This site on the target poses a mixed chemical problem. One part is a β-strand, whose backbone can pair with a strand from a binder. Beside it lies a loop rich in greasy side chains, which favors close, water-excluding contact. Charged and polar side chains are scattered around both, and each loses contact with water if it is buried without a partner. A small binder has to satisfy all three at once.

The target is a restriction endonuclease from Pedobacter cryoconitis, a member of a class of enzymes that cut DNA. Every structure and every binding outcome described here is computed, not measured.

Target sequence: MKNTYEQGEAFETLSYNLVQEALNNFKFGLLPSCCKVFKKQPYYSATREKNIVFDISLEVWPEGAERRTLLYLIECKDYRTHKVPIDDVEEFWAKASQVSDMGVKPVMITTSTFQRGAYIFAKNKGIMLIEVDEKLNTNPINLLL

Starting design, an 83-residue minibinder: MKMIQVDVDRKEKKDKNGNKVSEYTIKVKDVSSEDGEELSATAIDEAVAAALAALLIAYMADDEEGIEEALERLRRAVRKARQ

Here is the predicted structure of the unmutated complex.
């Protein structure tokens, strides 16, 4: 009974949990104890001279560090009836590429697949694409790199 | 672009002193085709396991920069684990 799981709230919570589970299972190749996962976290854009808010982010903080070394900016799309269109990927890239941080890694996660043009765009811009099954099972998980 | 499947198996073990440790087996498979390559690595230390996962993923993706970064992380993780 998860396909109608109160769409707005459930999907944000499921996306957060999905990212946390993927992290804990080394899907990002990161040490979980060095990472923090957030919802609705703002990150500064010098291009806009203001913050951009991202649905999900994962910050890598080496043990004892006062500064993070990597920033994963993550967007999750739950399209039940169609593939993720290239427009969504381009819009996400435009936002992620404006963040004034070092080591930014843009990631898109979907419960479906991406349009062909979206795969090509993501490859050329260094966007990691992740496909999970409809039940949001992250072990195993499919990474497109 | 390759489709890469990542799977982790965890087993509880005891070290030479009888302390509980987890053994991590990371499997990374190229699932773009039925005959794609599968690689695996096993480690007890979590930081070593995470670095190995990064290395296997980068290797499978032909990501040269990622490979170099993962190798450096692995070297540091191994050095720390030996303390």
């Amino acid at each position: 009974m998860k396909n109608t799981y109160e769409q707005g709230e459930a999907f944000e919570t499921l996306s957060y949990n999905l990212v946390q589970e993927a992290l804990n299972n080394f899907k990002f190749g990161l040490l979980p104890s060095c990472c923090k996962v957030f919802k609705k976290q703002p990150y500064y854009s010098a291009t806009r001279e203001k913050n951009i808010v991202f649905d999900i982010s994962l910050e890598v903080w080496p043990e004892g560090a006062e500064r993070r070394t990597l920033l994963y900016l993550i967007e999750c799309k739950d399209y039940r009836t169609h593939k993720v269109p290239i427009d969504d990927v381009e819009e996400f890239w435009a936002k992620a590429s404006q963040v004034s941080d070092m080591g930014v890694k843009p990631v898109m996660i979907t419960t479906s697949t991406f349009q062909r043009g979206a795969y090509i765009f993501a490859k050329n811009k260094g966007i990691m694409l992740i496909e999970v099954d409809e039940k949001l099972n992250t072990n195993p998980i499919n990474l497109l790199l | 672009m390759k489709m890469i499947q990542v799977d982790v198996d965890r087993k509880e073990k005891k070290d030479k002193n009888g302390n509980k440790v987890s053994e991590y087996t990371i499997k990374v498979k190229d699932v773009s085709s039925e005959d794609g390559e599968e690689l695996s690595a096993t480690a007890i230390d979590e930081a070593v396991a995470a670095a190995l996962a990064a290395l296997l993923i980068a290797y499978m993706a032909d990501d040269e920069e990622g490979i170099e970064e993962a190798l450096e992380r692995l070297r540091r993780a191994v050095r720390k684990a030996r303390q």

In the starting design, the binder's first strand (residues 2 to 10) runs along target residues 139 to 145, and its first helix covers target F26 and L31. This is the first parent sequence. A mutant replaces it only if it is predicted to bind more tightly.

## Mutant 1: M3K

Binder M3, on the first strand, lies against target N142 and L144. What happens when this greasy side chain becomes a positively charged one?

Prediction: the mutant is predicted to bind more tightly, and it becomes the parent sequence. K3 keeps both contacts and adds a salt bridge to target E131. The likely reason is charge: lysine can pair with this acid, and methionine cannot.

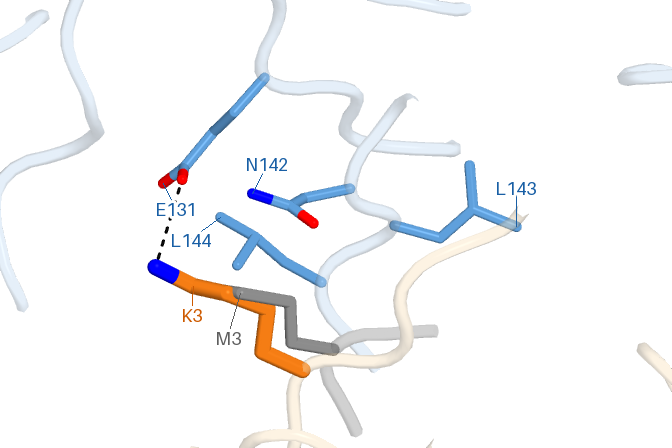
M3K, with the old side chain in gray, the new one in orange and target residues E131, N142, L143 and L144 in blue. Throughout, dashed lines are the polar contacts of just the one model drawn; the text goes by what most predictions agree on, which may be fewer bonds.

## Mutant 2: A47S

Binder A47, on the first helix, rests against target L31. Does a small hydroxyl group help or hurt here?

Prediction: the mutant is a poorer predicted binder, so the parent sequence stays. S47 has only slight contact with L31. Serine is more polar than alanine, which probably suits a leucine neighbor less well.

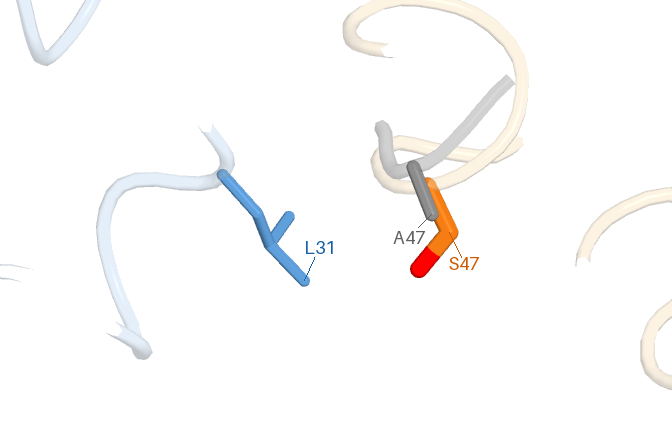
A47S beside target L31.

## Mutant 3: D9P

Binder D9 is on the first strand but has no steady contact with the target. Can such a position take a proline?

Prediction: binding is predicted to be weaker, and the mutation is dropped. P9 makes no steady contact either, but binder E46 loses its contact with target L31. Proline has no backbone N-H and is a poor fit for most strands, so the harm may come through the binder's own shape.

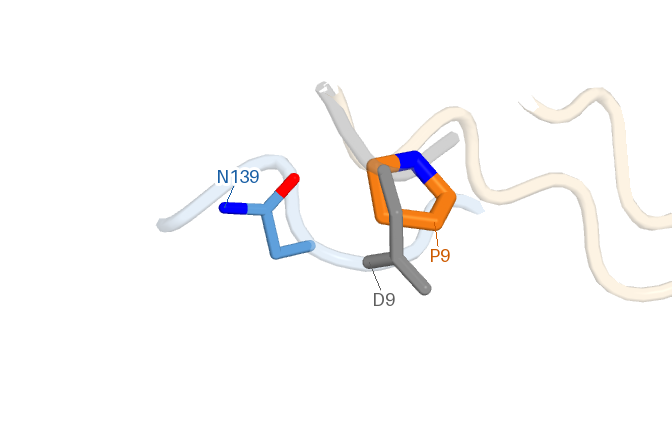
D9P, with target residue N139 drawn.

## Mutant 4: M1Y and E46K

Two mutations arrive together. Binder M1, at the start of the chain, touches target Y119 and L144, while binder E46, on the first helix, touches target F26 and L31. How does the pair fare?

Prediction: predicted binding is greatly reduced, and the parent sequence is kept. The model finds no reliable placement for this mutant, so its contacts cannot explain the result. Nor can the loss be assigned to either mutation from this mutant alone.

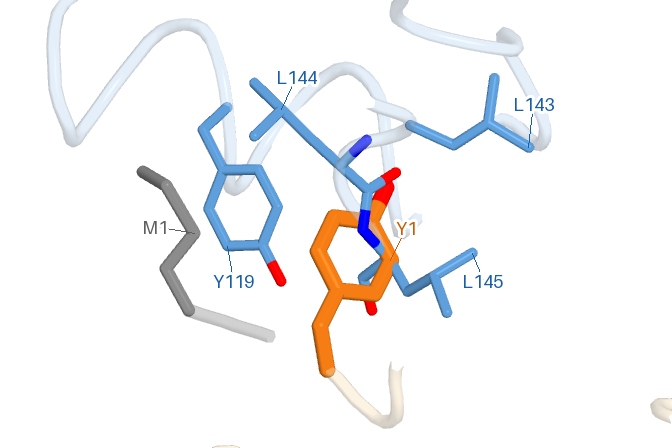
M1Y laid onto the parent sequence's pose, near target Y119, L143, L144 and L145.

## Mutant 5: E46F

Here E46 changes alone. Its neighbors, target F26 and L31, are both greasy. Would an aromatic ring serve better than an acid?

Prediction: the mutant is predicted to bind much more weakly and is not carried forward. F46 keeps both contacts and even gains target P32, so the contacts do not explain the loss. One possible reason is that the negative charge itself is useful here.

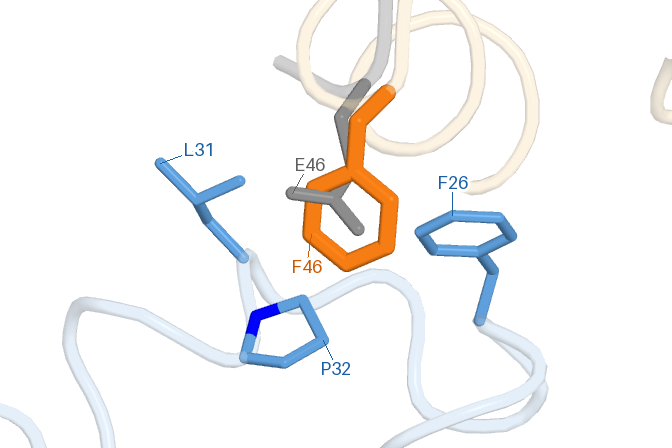
E46F near target F26, L31 and P32.

## Mutant 6: Q5S and V6W

Two neighbors on the first strand change at once. Binder Q5 touches target P140. Binder V6 lies against target K27 and L143, and its backbone pairs with that of I141. Can the strand absorb one smaller and one much larger side chain?

Prediction: this is a far poorer predicted binder, and the parent sequence stands. S5 hydrogen-bonds to N142, and W6 keeps its earlier contacts while adding a hydrogen bond to the backbone of K27. However, binder A49 loses F26. Tryptophan's bulk may be disruptive, but the two mutations are not separated.

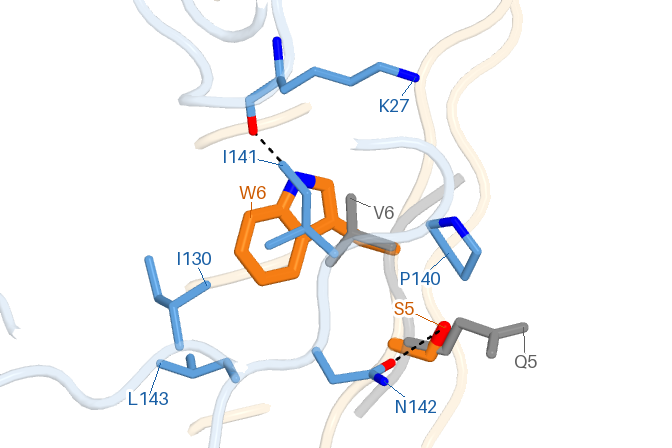
Q5S and V6W near target K27, I130, P140, I141, N142 and L143.

## Mutant 7: I4W

Binder I4 touches target L143 and L145, and its backbone pairs with that of L143. Is there room for a larger greasy side chain?

Prediction: predicted binding falls sharply, and the mutation is rejected. W4 keeps its backbone pairing and also reaches L144. Yet binder K2 loses its backbone pairing with L145, and K3 loses contact with N142. Tryptophan's size probably disturbs the neighboring residues.

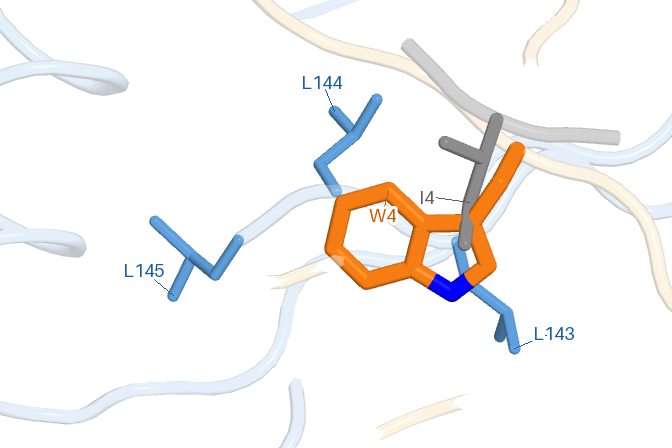
I4W near target L143, L144 and L145.

## Mutant 8: A47S and A50L

Both mutations are on the first helix. Binder A47 touches target L31, and binder A50 touches both F26 and L31. Does a larger greasy residue at 50 make up for a polar one at 47?

Prediction: the mutant is predicted to bind far more weakly, leaving the parent sequence in place. The model gives no dependable pose. A47S alone is also a poorer predicted binder, though by less, so A50L may add harm through its size. It is never tested alone.

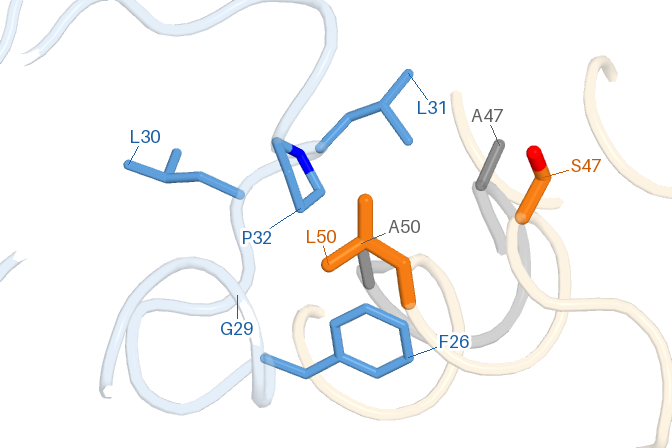
A47S and A50L near target F26, G29, L30, L31 and P32.

## Mutant 9: A50G

A50 now changes alone, losing its methyl group. How much can one methyl group matter against F26 and L31?

Prediction: a great deal, since predicted binding is much reduced and the parent sequence remains. G50 has only faint contact with F26 and G29. Glycine offers no side chain to fill the space, and it also tends to loosen helices.

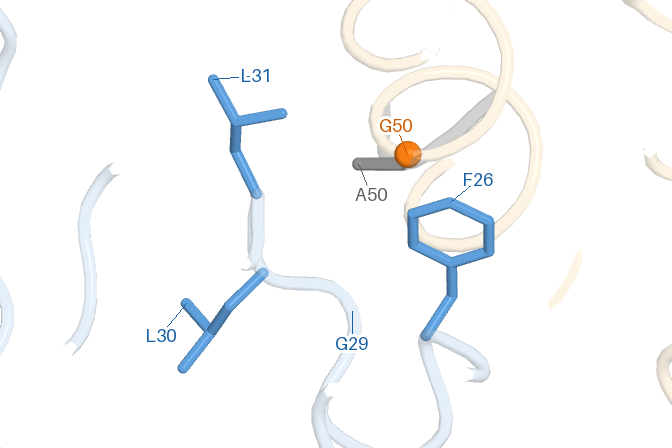
A50G near target F26, G29, L30 and L31.

## Mutant 10: A47V

Position 47 returns, this time with a larger greasy residue facing target L31. Is valine a better match than alanine?

Prediction: the mutant is predicted to bind more weakly and is set aside. V47 still touches L31, so the listed contact does not account for the loss. Valine's extra bulk may be a little too much here.

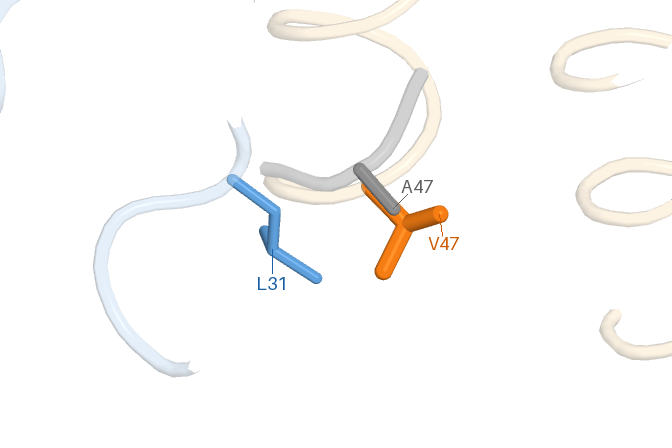
A47V beside target L31.

## Mutant 11: K3Y

In the parent sequence, K3 forms a salt bridge with target E131 and touches N142 and L144. Can an aromatic side chain take over this role?

Prediction: it is a much poorer predicted binder, and K3 stays. Y3 touches Y119 and L144 but loses both the salt bridge and N142. Tyrosine carries no positive charge to pair with E131, which is the likely reason.

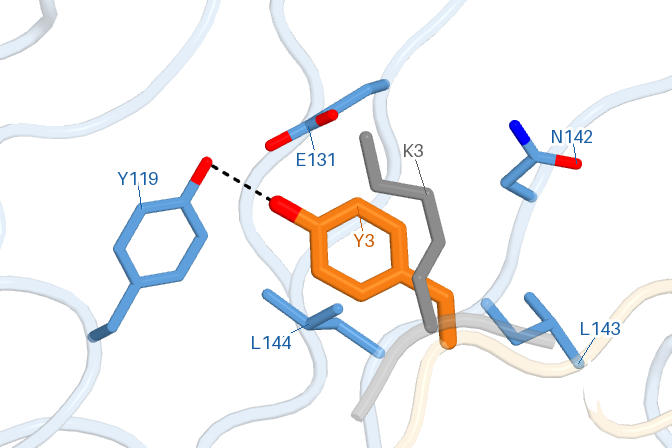
K3Y near target Y119, E131, N142, L143 and L144.

## Mutant 12: E46L

Position 46 is tried with leucine, which is greasy but not aromatic. E46 touches target F26 and L31. Does the shape of the greasy group make the difference?

Prediction: predicted binding is again far weaker, and the parent sequence is unchanged. The model does not settle on a trustworthy pose. Leucine, like phenylalanine, gives up the negative charge, which may be what matters.

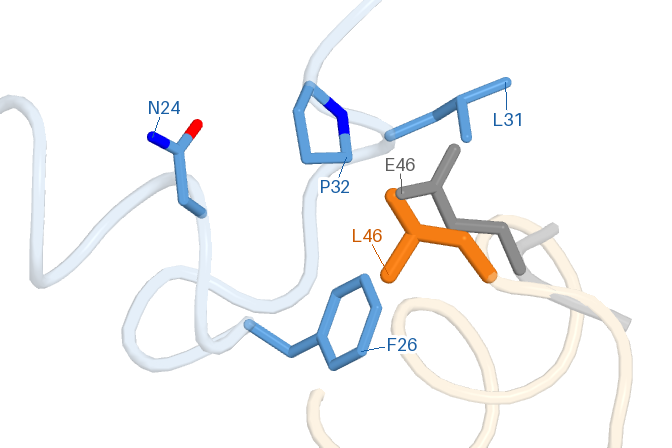
E46L laid onto the parent sequence's pose, near target N24, F26, L31 and P32.

## Mutant 13: Q5I

Binder Q5 touches target P140. Isoleucine is common in β-strands and is greasy, as proline is. Is it a good exchange?

Prediction: the mutant is predicted to bind much more weakly, so Q5 is retained. No reliable pose emerges to show why. Isoleucine's side chain cannot hydrogen-bond, which may be costly with polar N142 close by.

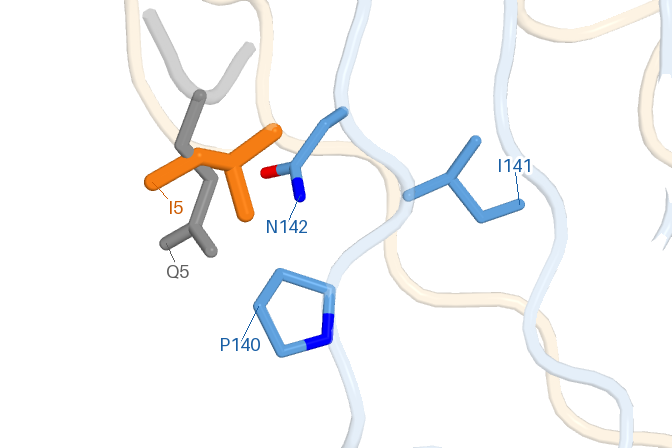
Q5I near target P140, I141 and N142.

## Mutant 14: K29R and E68R

Binder K29, on the second strand, and E68, on the second helix, have no steady contact with the target. The first mutation keeps a positive charge, and the second reverses a negative one. Can such distant changes matter?

Prediction: predicted binding is improved, and both mutations enter the parent sequence. Neither arginine gains a steady contact, so the contacts do not explain the result. Which mutation helps, or whether both do, is unknown.

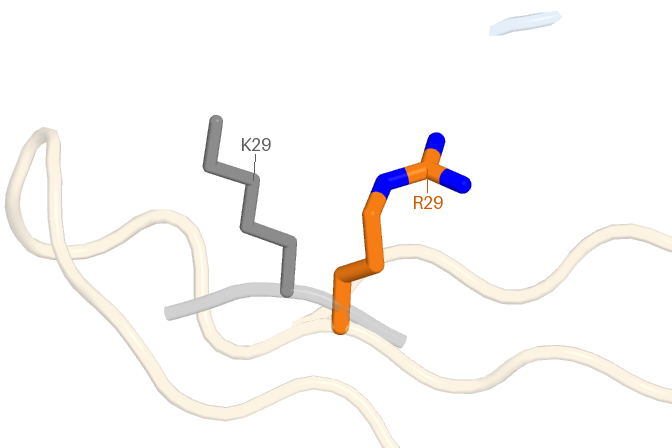
K29R, with no target residue close enough to be drawn.

## Mutant 15: R10T

Binder R10, near the end of the first strand, hydrogen-bonds to target N25 and to the backbone of N24. Can a shorter polar residue stand in?

Prediction: predicted binding drops severely, and R10 is kept. T10 has no steady contact with the target. Threonine is probably too short to replace arginine here. Nearby, binder D7 exchanges its salt bridge with K27 for a hydrogen bond to N139.

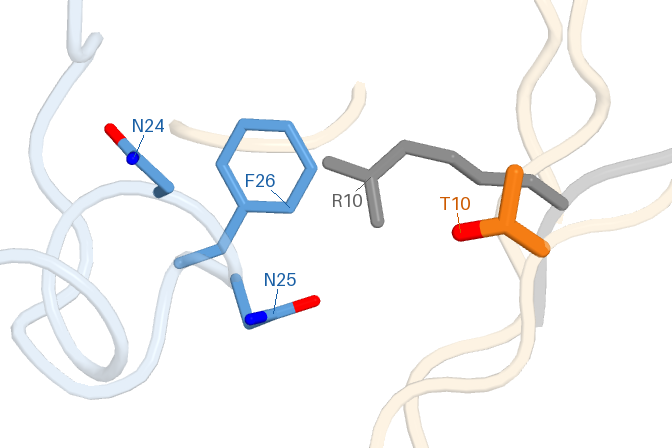
R10T near target N24, N25 and F26.

## Mutant 16: E46K

The charge reversal at 46 is now tested alone. E46 touches target F26 and L31. Is a charged residue of either sign enough?

Prediction: the mutant is a poorer predicted binder, though the loss is smaller than with F46 or L46. The parent sequence holds. K46 keeps F26 but loses L31, and binder V8 loses F26. The result fits a preference for negative charge at this position.

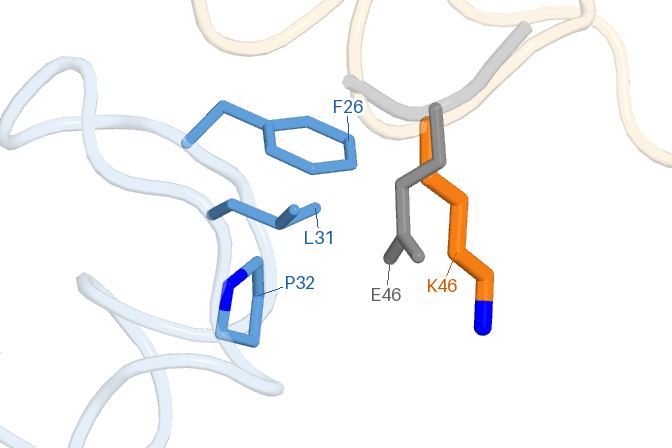
E46K near target F26, L31 and P32.

## Mutant 17: V8T and K80R

Binder V8 touches target N25 and F26, and binder K80, on the second helix, forms a salt bridge with target E63. One mutation adds polarity, while the other keeps the charge. What is the net effect?

Prediction: the pair is predicted to bind more weakly, so neither mutation is adopted. R80 keeps its salt bridge. T8 hydrogen-bonds to the backbone of N25 but loses F26, perhaps because threonine is more polar than valine. Binder R10 also loses its bond to N24, and the two mutations remain unseparated.

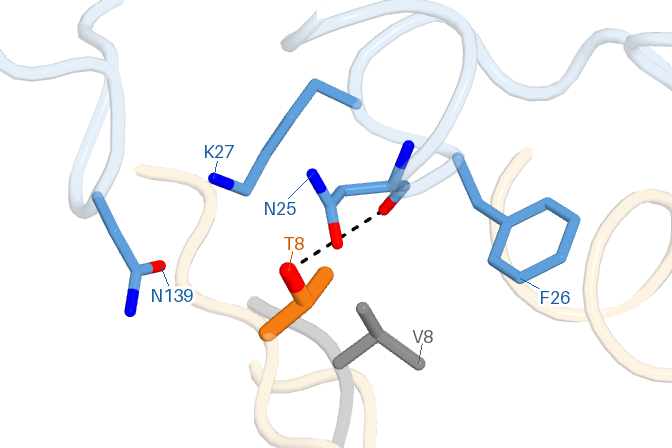
V8T near target N25, F26, K27 and N139.

## The best design

The best predicted binder carries M3K, K29R and E68R, and is predicted to bind far more tightly than the starting design.

Final design: MKKIQVDVDRKEKKDKNGNKVSEYTIKVRDVSSEDGEELSATAIDEAVAAALAALLIAYMADDEEGIREALERLRRAVRKARQ

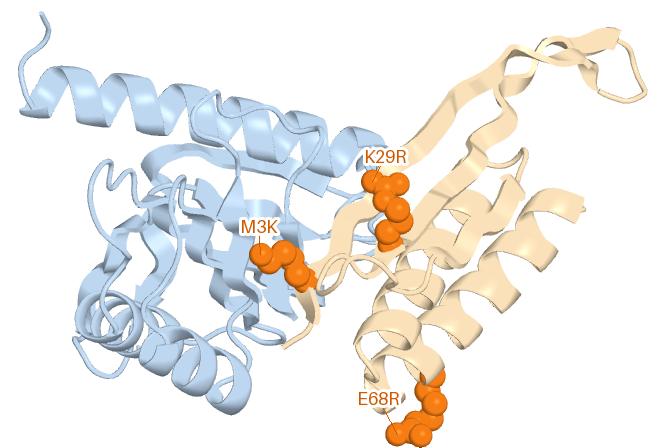
The whole final complex, with the target in pale blue, the binder in pale orange and the side chains that differ from the start as orange spheres.

## What this target wants from a binder

The predictions favor a first strand that pairs along target residues 141 to 145. On it, position 3 does best with a positive charge facing E131, since both methionine and tyrosine are poorer there. Position 4 favors isoleucine over bulky tryptophan. Position 5 favors glutamine over isoleucine, and position 10 favors a long arginine that reaches N24 and N25.

On the first helix, the predictions favor small, nonpolar alanine at 47, where both serine and valine lose. Alanine also beats glycine at 50, while leucine there is tried only alongside A47S. Position 46 favors glutamate over phenylalanine, leucine and lysine, although its contacts do not fully show why.

The advice, then, is to avoid oversized or greasy replacements on the strand, proline at position 9, and the loss of charges that have partners. Some doubts remain. M1Y, V6W, V8T and K80R are seen only in pairs, and the gain from K29R with E68R has no visible explanation at the interface.